# Questions at the Interface: Redesigning a Minibinder for a PurM-like Domain

The target is a bacterial PurM-like N-terminal domain-containing protein.

Target sequence: MGYRGRDVEVVALSPEQCLVVACDACGAIGAKELDAVQVSPYIVGIFTTRVALMEILATGAEPVALTVTVANEPFPTGGEVIAGVRDELATIGKRDLPLAISTEKNIPTRQTGVGITLVGAVEKERLRVGCSRPGDCVYSLGWPKVGAEVVVDDGKAIARADHVQALLAHPGVHEVLPVGSKGIRAEAEKLAAAVHCRICEWQSVAGLDLDKSAGPSTCLVFTAGPKPPEIAGAPIHYLGRLSESAG

Starting binder, the first baseline: SRADLMERFIDVLVKDFGVPTRKEARKLIKKYAKKYSKILKRLGPGASKNEIYNAAYKVAKDLSEEEQAAASLALLALMMLRNDDDDDDR

Co-folded model of the target and the binder:
């Protein structure tokens, strides 16, 4: 299950340099006849990119290239997907990232299929995985949103790729983990277990459902020292504290 | 803004879909925006998303990849600008 429980793979290029690879797929969500969820392919491009991008950024890696495989035609699917991809990358100043693109130009399809793979690079010693420590405070960022809730969100309630960058730039933040379908509690426990800790002193936060799916990475979990970072307008909640596992 | 939206889509056509110049990309996107504007007017403001995409598909289905991408982005731009005018940009 991925590198140290994360949805990435880490590949050593040399003793000092690593590639970090993340992917996400979006099936049966788009504008095709048999799609289970009807949204514009532009939105599909945005959120499929965001999921993979946040995984890469959370490891401390810098994006270097991205593939977009569209199992569907250039109209209506491919054009809109690529515009969404570029607009999502632009939120972190990477609009011009090299893309390798493939669309299905010959076979008619009735259901959307989009895959995104993102490759990042990082020095091995600068990987931000496993950096949490006993005694760290554990926080969440964002409200968990799924399905239609994500589409109607105005961008103030959910996690974004620029939040990952801001958190990792803060000297008090140790580690960041995107939260998807398993929800905040499960991902926070996974982060703790990866450093041989458990979460104690769990807080009850009004309106925050720790077990609800966070859909396409609408939440983050992060560890930090006792003073949480301030990120303007971002909903950050204290969840508890890491303690060493008894055994 | 409307101008920012169109410039971003022109960039996608040149950078990602092989349209040779921004001038040509702008010409293509405007061509299909005109065609789709007429279709949207004929269908009326109550037309469903499926009705709109089905009618738009008839224009696009036999086009080259570059022209299909331009048609896709032209329709997207019209749909986004309609929602923006209604202060319903989601």
């Amino acid at each position: 299950m991925g590198y140290r429980g994360r949805d990435v793979e880490v590949v050593a290029l040399s003793p000092e340099q690593c590639l970090v690879v993340a992917c996400d797929a979006c099936g049966a969500i788009g504008a095709k006849e048999l799609d289970a969820v009807q949204v514009s392919p532009y939105i599909v491009g945005i959120f499929t990119t965001r999921v993979a991008l946040m995984e890469i950024l959370a490891t401390g890696a810098e994006p270097v290239a991205l593939t977009v495989t569209v199992a569907n035609e250039p109209f209506p699917t491919g054009g809109e997907v690529i515009a969404g991809v570029r607009d999502e990358l632009a939120t972190i100043g990477k609009r011009d990232l090299p893309l390798a693109i493939s669309t299905e130009k010959n076979i008619p399809t009735r259901q959307t299929g989009v895959g995104i793979t993102l490759v990042g690079a990082v020095e091995k010693e600068r990987l931000r995985v496993g950096c949490s420590r006993p005694g760290d405070c554990v926080y969440s960022l964002g409200w968990p949103k799924v399905g239609a809730e994500v589409v109607v969100d105005d961008g103030k309630a959910i996690a974004r790729a620029d939040h990952v960058q801001a958190l990792l730039a803060h000297p008090g933040v140790h580690e960041v983990l995107p939260v998807g379908s398993k929800g905040i509690r499960a991902e926070a426990e996974k982060l703790a277990a990866a450093v041989h800790c458990r979460i104690c002193e769990w807080q009850s936060v009004a309106g925050l459902d720790l077990d609800k799916s966070a859909g396409p990475s609408t939440c983050l979990v992060f560890t930090a020292g006792p003073k949480p970072p301030e990120i303007a307008g971002a909903p950050i909640h204290y969840l508890g504290r890491l303690s060493e596992s008894a055994g | 803004s409307r101008a920012d939206l169109m410039e971003r889509f022109i960039d996608v056509l040149v950078k990602d879909f092989g349209v040779p110049t921004r001038k040509e990309a702008r010409k293509l996107i405007k061509k299909y925006a005109k065609k789709y504007s007429k279709i949207l007017k004929r269908l009326g403001p109550g037309a469903s998303k499926n009705e709109i995409y089905n009618a738009a598909y008839k224009v696009a289905k036999d086009l080259s990849e570059e022209e299909q991408a331009a048609a896709s982005l032209a329709l997207l731009a019209l749909m986004m600008l309609r929602n923006d005018d209604d202060d319903d940009d989601r």

The structures and binding effects discussed here are all computed, not measured, and only experiments could confirm them.

## Round 1: alanine in place of Tyr36, glutamine in place of Asn50

Weaker or stronger: the binder with alanine in place of Tyr36 and glutamine in place of Asn50?

Prediction: Stronger. The pair becomes the new baseline. On helix 2, Tyr36 lies against the target's Phe75, and alanine gives that contact up. On helix 3, residue 50 has only a marginal contact, which moves from the target's Gln38 to its Glu33. The binder's Tyr53 also gains contact with the target's Ala31, which may help, but the contacts don't fully explain the gain.

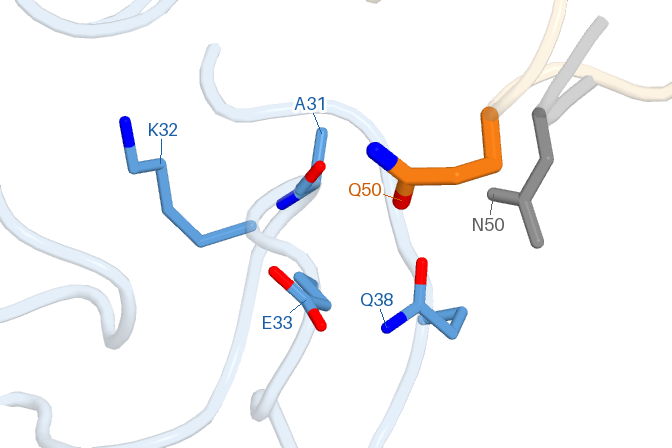
Glutamine (orange) in place of Asn50 (gray), near the target's Ala31, Lys32, Glu33 and Gln38 (blue). Throughout, dashed lines are the polar contacts of just the one model drawn; the text counts only contacts that most of the models share.

## Round 2: phenylalanine in place of Arg8, methionine in place of Phe17

I'm tempted to drop this helix 1 pair, phenylalanine in place of Arg8 and methionine in place of Phe17, from the panel. Would that mean missing a better binder?

Prediction: No, drop it; binding declines sharply, and the baseline stands. Arg8 forms a salt bridge with the target's Asp87, while Phe17 packs against its Gly79 and Ile82. With both changed, the model finds no reliable placement on the target. A likely factor is that phenylalanine has no charge to offer Asp87.

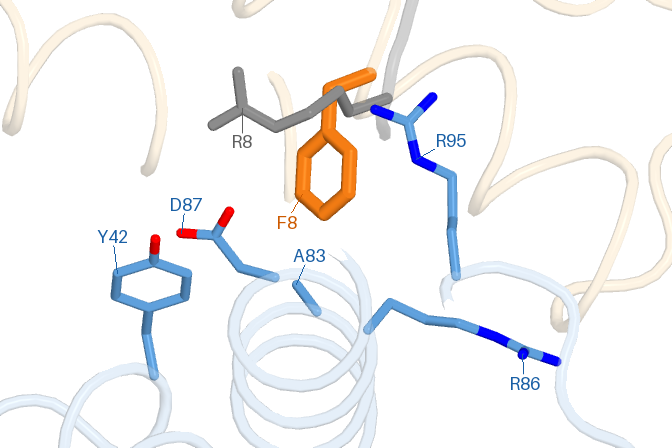
Phenylalanine in place of Arg8, with the target's Arg86, Asp87 and Arg95 among the residues drawn.

## Round 3: methionine in place of Ser72, tryptophan in place of Leu73

Sort methionine in place of Ser72 with tryptophan in place of Leu73, neighbors on helix 4, into one of three bins: stronger binder, weaker binder, or no change.

Prediction: Weaker binder, by a wide margin, so neither mutation is kept. Ser72 touches the target's Phe75 and Pro76, and its side chain hydrogen-bonds to the backbone of Pro76 and Glu80. Leu73 rests on Gly79. The variant has no dependable docked pose, perhaps because two larger side chains are hard to fit here.

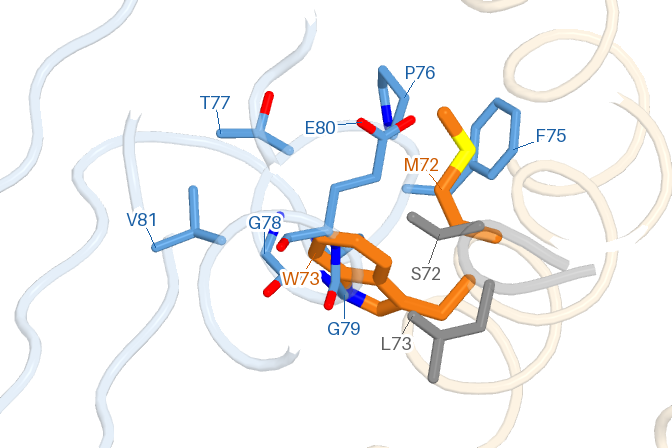
Methionine in place of Ser72 and tryptophan in place of Leu73, laid onto the earlier design's pose, near the target's Phe75, Pro76, Gly79 and Glu80.

## Round 4: tyrosine in place of Glu65, tryptophan in place of Ala71

Weaker or stronger: the binder with tyrosine in place of Glu65 and tryptophan in place of Ala71, both on helix 4?

Prediction: Weaker, and by a lot; the baseline is unchanged. Tyr65 still touches the target's Pro74 and Lys105 and adds Phe75, but the salt bridge from Glu65 to Lys105 is gone. Trp71 loses Ala71's contact with Phe75, and the binder's Val12, Ala56 and Tyr57 each lose a contact too. Losing the charge pair probably contributes.

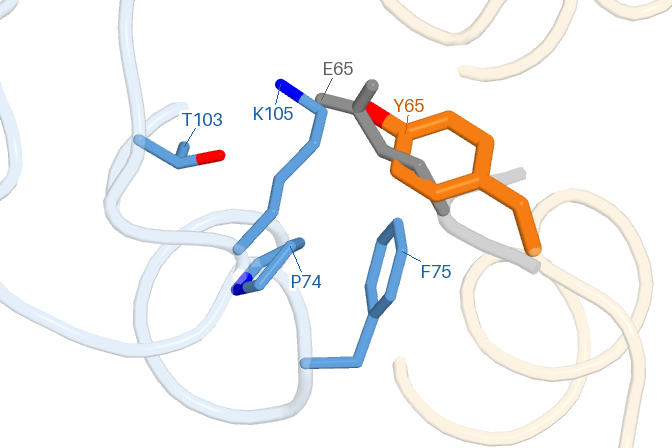
Tyrosine in place of Glu65, near the target's Pro74, Phe75, Thr103 and Lys105.

## Round 5: glutamine in place of Arg8, asparagine in place of Gln50, valine in place of Ala71

I'm tempted to drop the trio of glutamine in place of Arg8, asparagine in place of Gln50 and valine in place of Ala71. Would that mean missing a better binder?

Prediction: No, drop it; binding falls steeply, and the baseline holds. Arg8 pairs with the target's Asp87, Gln50 only grazes Glu33, and Ala71 packs against Phe75. The variant's pose can't be trusted. Glutamine is polar but uncharged, so the lost attraction to Asp87 is a plausible cause, though three mutations share the result.

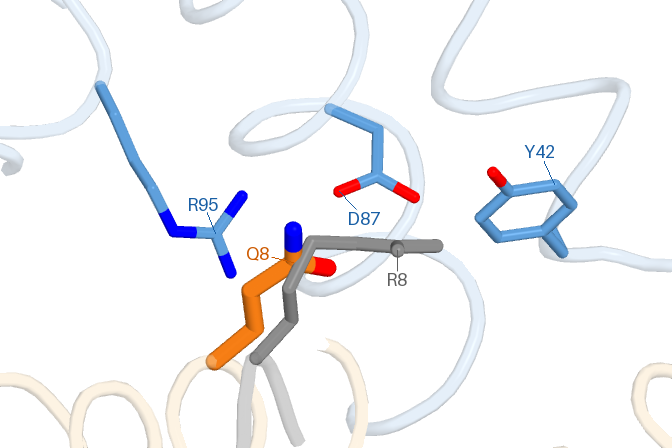
Glutamine in place of Arg8, near the target's Tyr42, Asp87 and Arg95.

## Round 6: leucine in place of Asp16, isoleucine in place of Leu76

Sort leucine in place of Asp16, on helix 1, with isoleucine in place of Leu76, on helix 4, into one of three bins: stronger binder, weaker binder, or no change.

Prediction: Weaker binder, with a large drop; the baseline stays. Asp16 makes a salt bridge with the target's Arg86 and touches Ile82 and Ile101. Leu76 packs against Tyr42 and Glu80. No convincing pose survives the pair, and leucine's lack of charge opposite Arg86 may be part of the reason.

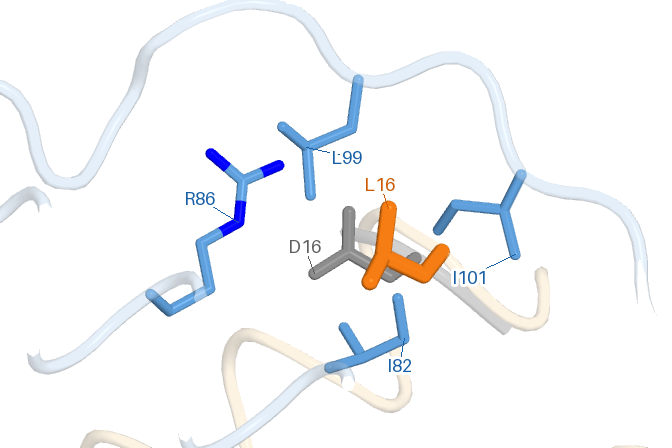
Leucine in place of Asp16, laid onto the earlier design's pose, near the target's Ile82, Arg86, Leu99 and Ile101.

## Round 7: alanine in place of Gln50, isoleucine in place of Leu73

Weaker or stronger: the binder with alanine in place of Gln50 and isoleucine in place of Leu73?

Prediction: Weaker, again by a large amount, and neither mutation is carried forward. Gln50 has only a slight contact with the target's Glu33, and Leu73 sits on Gly79. The model can't place the variant with confidence. Such modest contacts don't explain so large a loss.

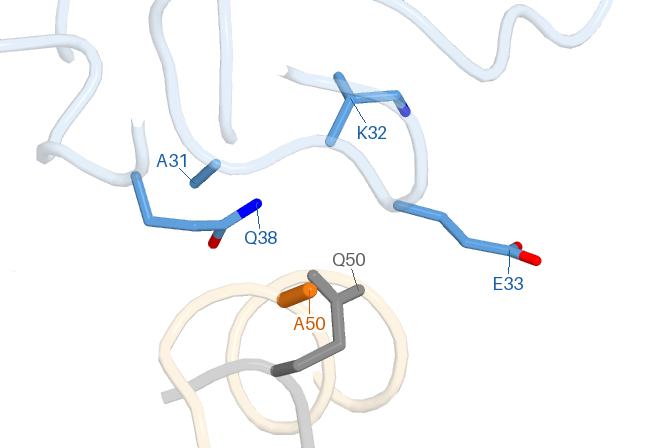
Alanine in place of Gln50, near the target's Ala31, Lys32, Glu33 and Gln38.

## Round 8: proline in place of Glu65, methionine in place of Leu76

I'm tempted to drop proline in place of Glu65 and methionine in place of Leu76, both on helix 4. Would that mean missing a better binder?

Prediction: No, drop it; binding is much poorer, and the baseline remains. Glu65 holds the target's Lys105 through a salt bridge and touches Pro74, while Leu76 packs against Tyr42 and Glu80. The docked arrangement becomes unreliable. Proline fits poorly within helices and carries no charge, so it is a reasonable suspect.

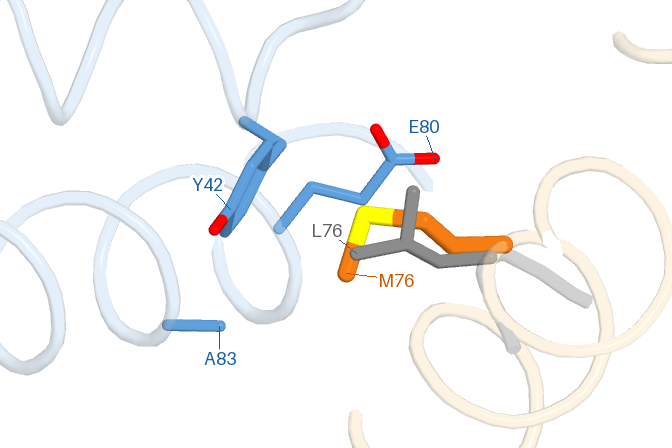
Methionine in place of Leu76, near the target's Tyr42, Glu80 and Ala83.

## Round 9: asparagine in place of Lys15, tryptophan in place of Ala69

Sort asparagine in place of Lys15, on helix 1, with tryptophan in place of Ala69, on helix 4, into one of three bins: stronger binder, weaker binder, or no change.

Prediction: Weaker binder, and markedly so; the baseline is kept. Lys15 forms a salt bridge with the target's Asp96, and Ala69 lies at the edge of Pro74 and Gly79. With both mutations, no firm pose emerges. Asparagine can't replace lysine's positive charge, which may matter here.

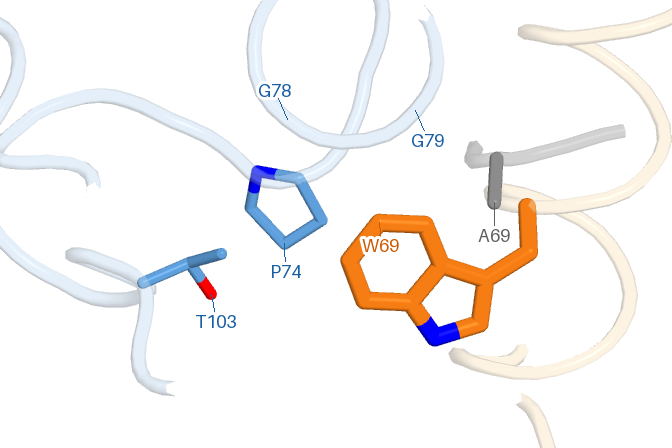
Tryptophan in place of Ala69, near the target's Pro74, Gly78, Gly79 and Thr103.

## Round 10: glutamine in place of Arg8, phenylalanine in place of Ala71, alanine in place of Leu75

Weaker or stronger: the binder with glutamine in place of Arg8, phenylalanine in place of Ala71 and alanine in place of Leu75?

Prediction: Weaker, by a wide margin, leaving the baseline as it was. Arg8 pairs with the target's Asp87, while Ala71 and Leu75 both pack against Phe75. The variant yields no pose worth trusting. Losing the positive charge at position 8 is again a possible cause, but the three mutations can't be separated.

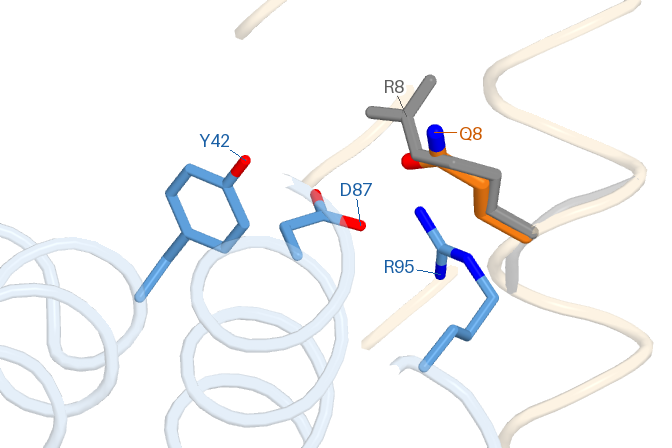
Glutamine in place of Arg8, laid onto the earlier design's pose, near the target's Tyr42, Asp87 and Arg95.

## Round 11: tryptophan in place of Gln68, threonine in place of Leu73

I'm tempted to drop tryptophan in place of Gln68 and threonine in place of Leu73, both on helix 4. Would that mean missing a better binder?

Prediction: No, drop it; binding is far weaker, and the baseline stays put. Gln68 packs against the target's Pro74 and Phe75, and its side chain hydrogen-bonds to the backbone of Phe75. Leu73 touches Gly79. The variant's placement is uncertain throughout. Tryptophan is much bulkier than glutamine, which may disturb the fit.

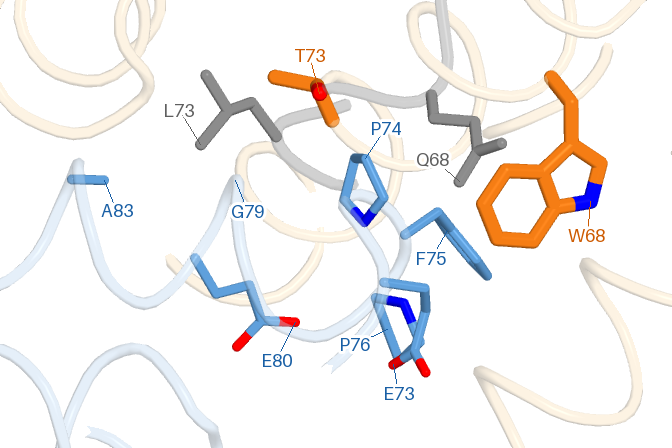
Tryptophan in place of Gln68 and threonine in place of Leu73, laid onto the earlier design's pose, near the target's Pro74, Phe75 and Gly79.

## Round 12: isoleucine in place of Glu65, isoleucine in place of Leu76

Sort the helix 4 pair of isoleucine in place of Glu65 and isoleucine in place of Leu76 into one of three bins: stronger binder, weaker binder, or no change.

Prediction: Weaker binder, with a severe loss; neither mutation is adopted. Glu65 pairs with the target's Lys105, and Leu76 packs against Tyr42 and Glu80. The model no longer settles on a credible pose. Isoleucine is uncharged, so it can't answer Lys105, a likely part of the problem.

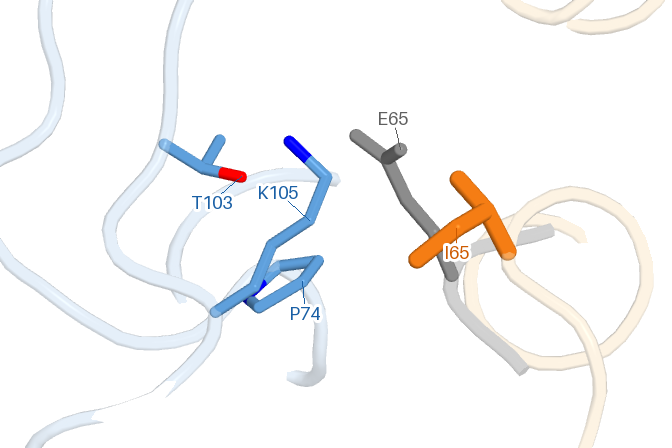
Isoleucine in place of Glu65, near the target's Pro74, Thr103 and Lys105.

## Round 13: leucine in place of Lys49, tryptophan in place of Tyr57

Weaker or stronger: the binder with leucine in place of Lys49 and tryptophan in place of Tyr57, both on helix 3?

Prediction: Stronger. Both mutations enter the baseline. Lys49 has no lasting contact with the target, whereas Leu49 packs against Val39 and Ser40. Tyr57 already lies on Phe75; Trp57 keeps that contact and adds Glu73. The extra nonpolar surface probably helps, though the shares of the two mutations are unknown.

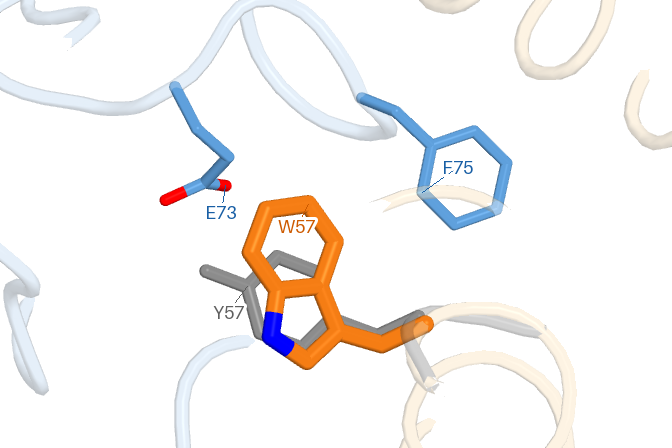
Tryptophan in place of Tyr57, near the target's Glu73 and Phe75.

## Round 14: phenylalanine in place of Tyr53, isoleucine in place of Gln68

I'm tempted to drop phenylalanine in place of Tyr53, on helix 3, and isoleucine in place of Gln68, on helix 4. Would that mean missing a better binder?

Prediction: No, drop it; binding declines greatly, and the baseline is retained. Tyr53 touches the target's Ala31, Pro41 and Pro76 and hydrogen-bonds to Glu80. Gln68 hydrogen-bonds to the backbone of Phe75. Neither replacement side chain can form a hydrogen bond, which may be why the model loses a clear pose.

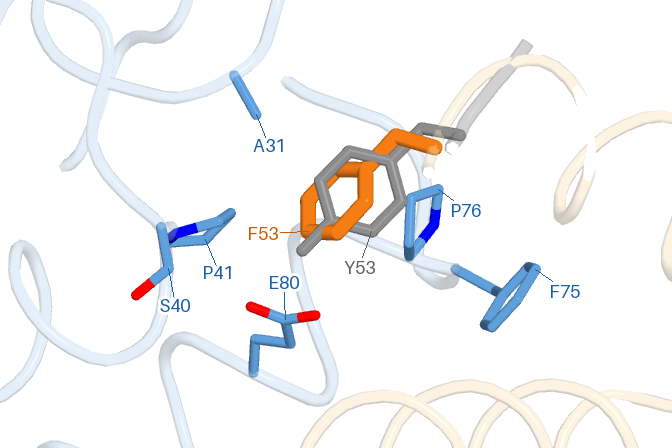
Phenylalanine in place of Tyr53, near the target's Ala31, Pro41, Pro76 and Glu80.

## Round 15: tryptophan in place of Phe17, phenylalanine in place of Ala36, alanine in place of Ser72

Sort tryptophan in place of Phe17, phenylalanine in place of Ala36 and alanine in place of Ser72 into one of three bins: stronger binder, weaker binder, or no change.

Prediction: Stronger binder. All three mutations join the baseline. Trp17 keeps Phe17's contacts with the target's Gly79 and Ile82 and adds Gly78 and Thr103. Phe36 packs against Phe75, which Ala36 doesn't reach. Ala72 loses Ser72's hydrogen bonds but still touches Phe75 and Pro76, and adds Gly79. Elsewhere, Glu65 gains a hydrogen bond to Thr103, while Val12 loses Ile82. The added aromatic surface plausibly outweighs the losses.

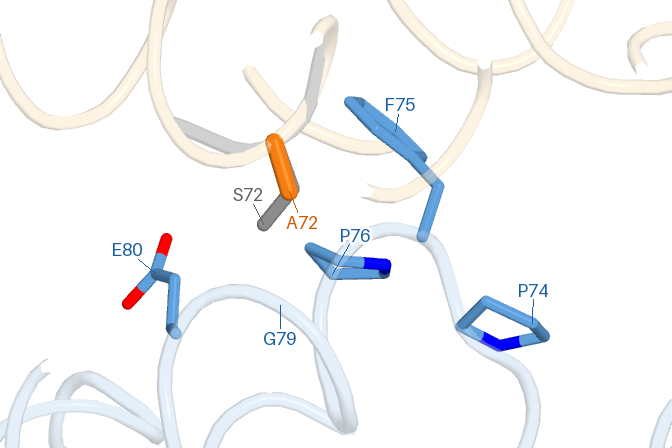
Alanine in place of Ser72, near the target's Phe75, Pro76, Gly79 and Glu80.

## The overall best design

The baseline after Round 15 is the best design of the run, with predicted binding far stronger than the starting binder's. It carries Trp17, Phe36, Leu49, Gln50, Trp57 and Ala72.

Final binder: SRADLMERFIDVLVKDWGVPTRKEARKLIKKYAKKFSKILKRLGPGASLQEIYNAAWKVAKDLSEEEQAAAALALLALMMLRNDDDDDDR

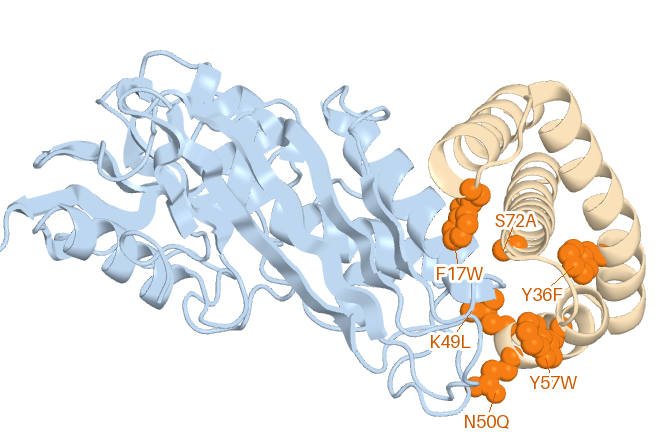
The whole final complex, with the target in pale blue, the binder in pale orange, and the side chains that differ from the start as orange spheres.

## What this target wants from a binder

Every round combines mutations, so these lessons are what the predictions favor, not proof about single residues.

The target's Phe75 is the center of the interface. The predictions favor surrounding it with nonpolar and aromatic side chains: Phe36, Ala56, Trp57, Ala60, Ala71 and Leu75. Position 36 keeps some doubt, since alanine in place of tyrosine and later phenylalanine in place of alanine both arrive in improved designs. At position 17, tryptophan appears in a stronger design and methionine in a much weaker one, which hints at a preference for a broad aromatic. Leu49 adds a useful nonpolar contact with Val39.

Around this center, charges should match. Arg8 faces Asp87, Asp16 faces Arg86 and Glu65 faces Lys105, and every uncharged replacement tried at these positions belongs to a much weaker design. Lys15, near Asp96, follows the same pattern in its one test. Tyr53 and Gln68 seem best left able to hydrogen-bond.

On helix 4, the predictions favor keeping Ala71 small, and position 72 accepts alanine but not, in its one pairing, methionine. Leu73 and Leu76 are best left alone: every replacement tried there sits in a much weaker design, even those close in size, and the contacts don't say why. Above all, avoid giving up a matched charge, putting proline in helix 4, or crowding that helix with bulky side chains.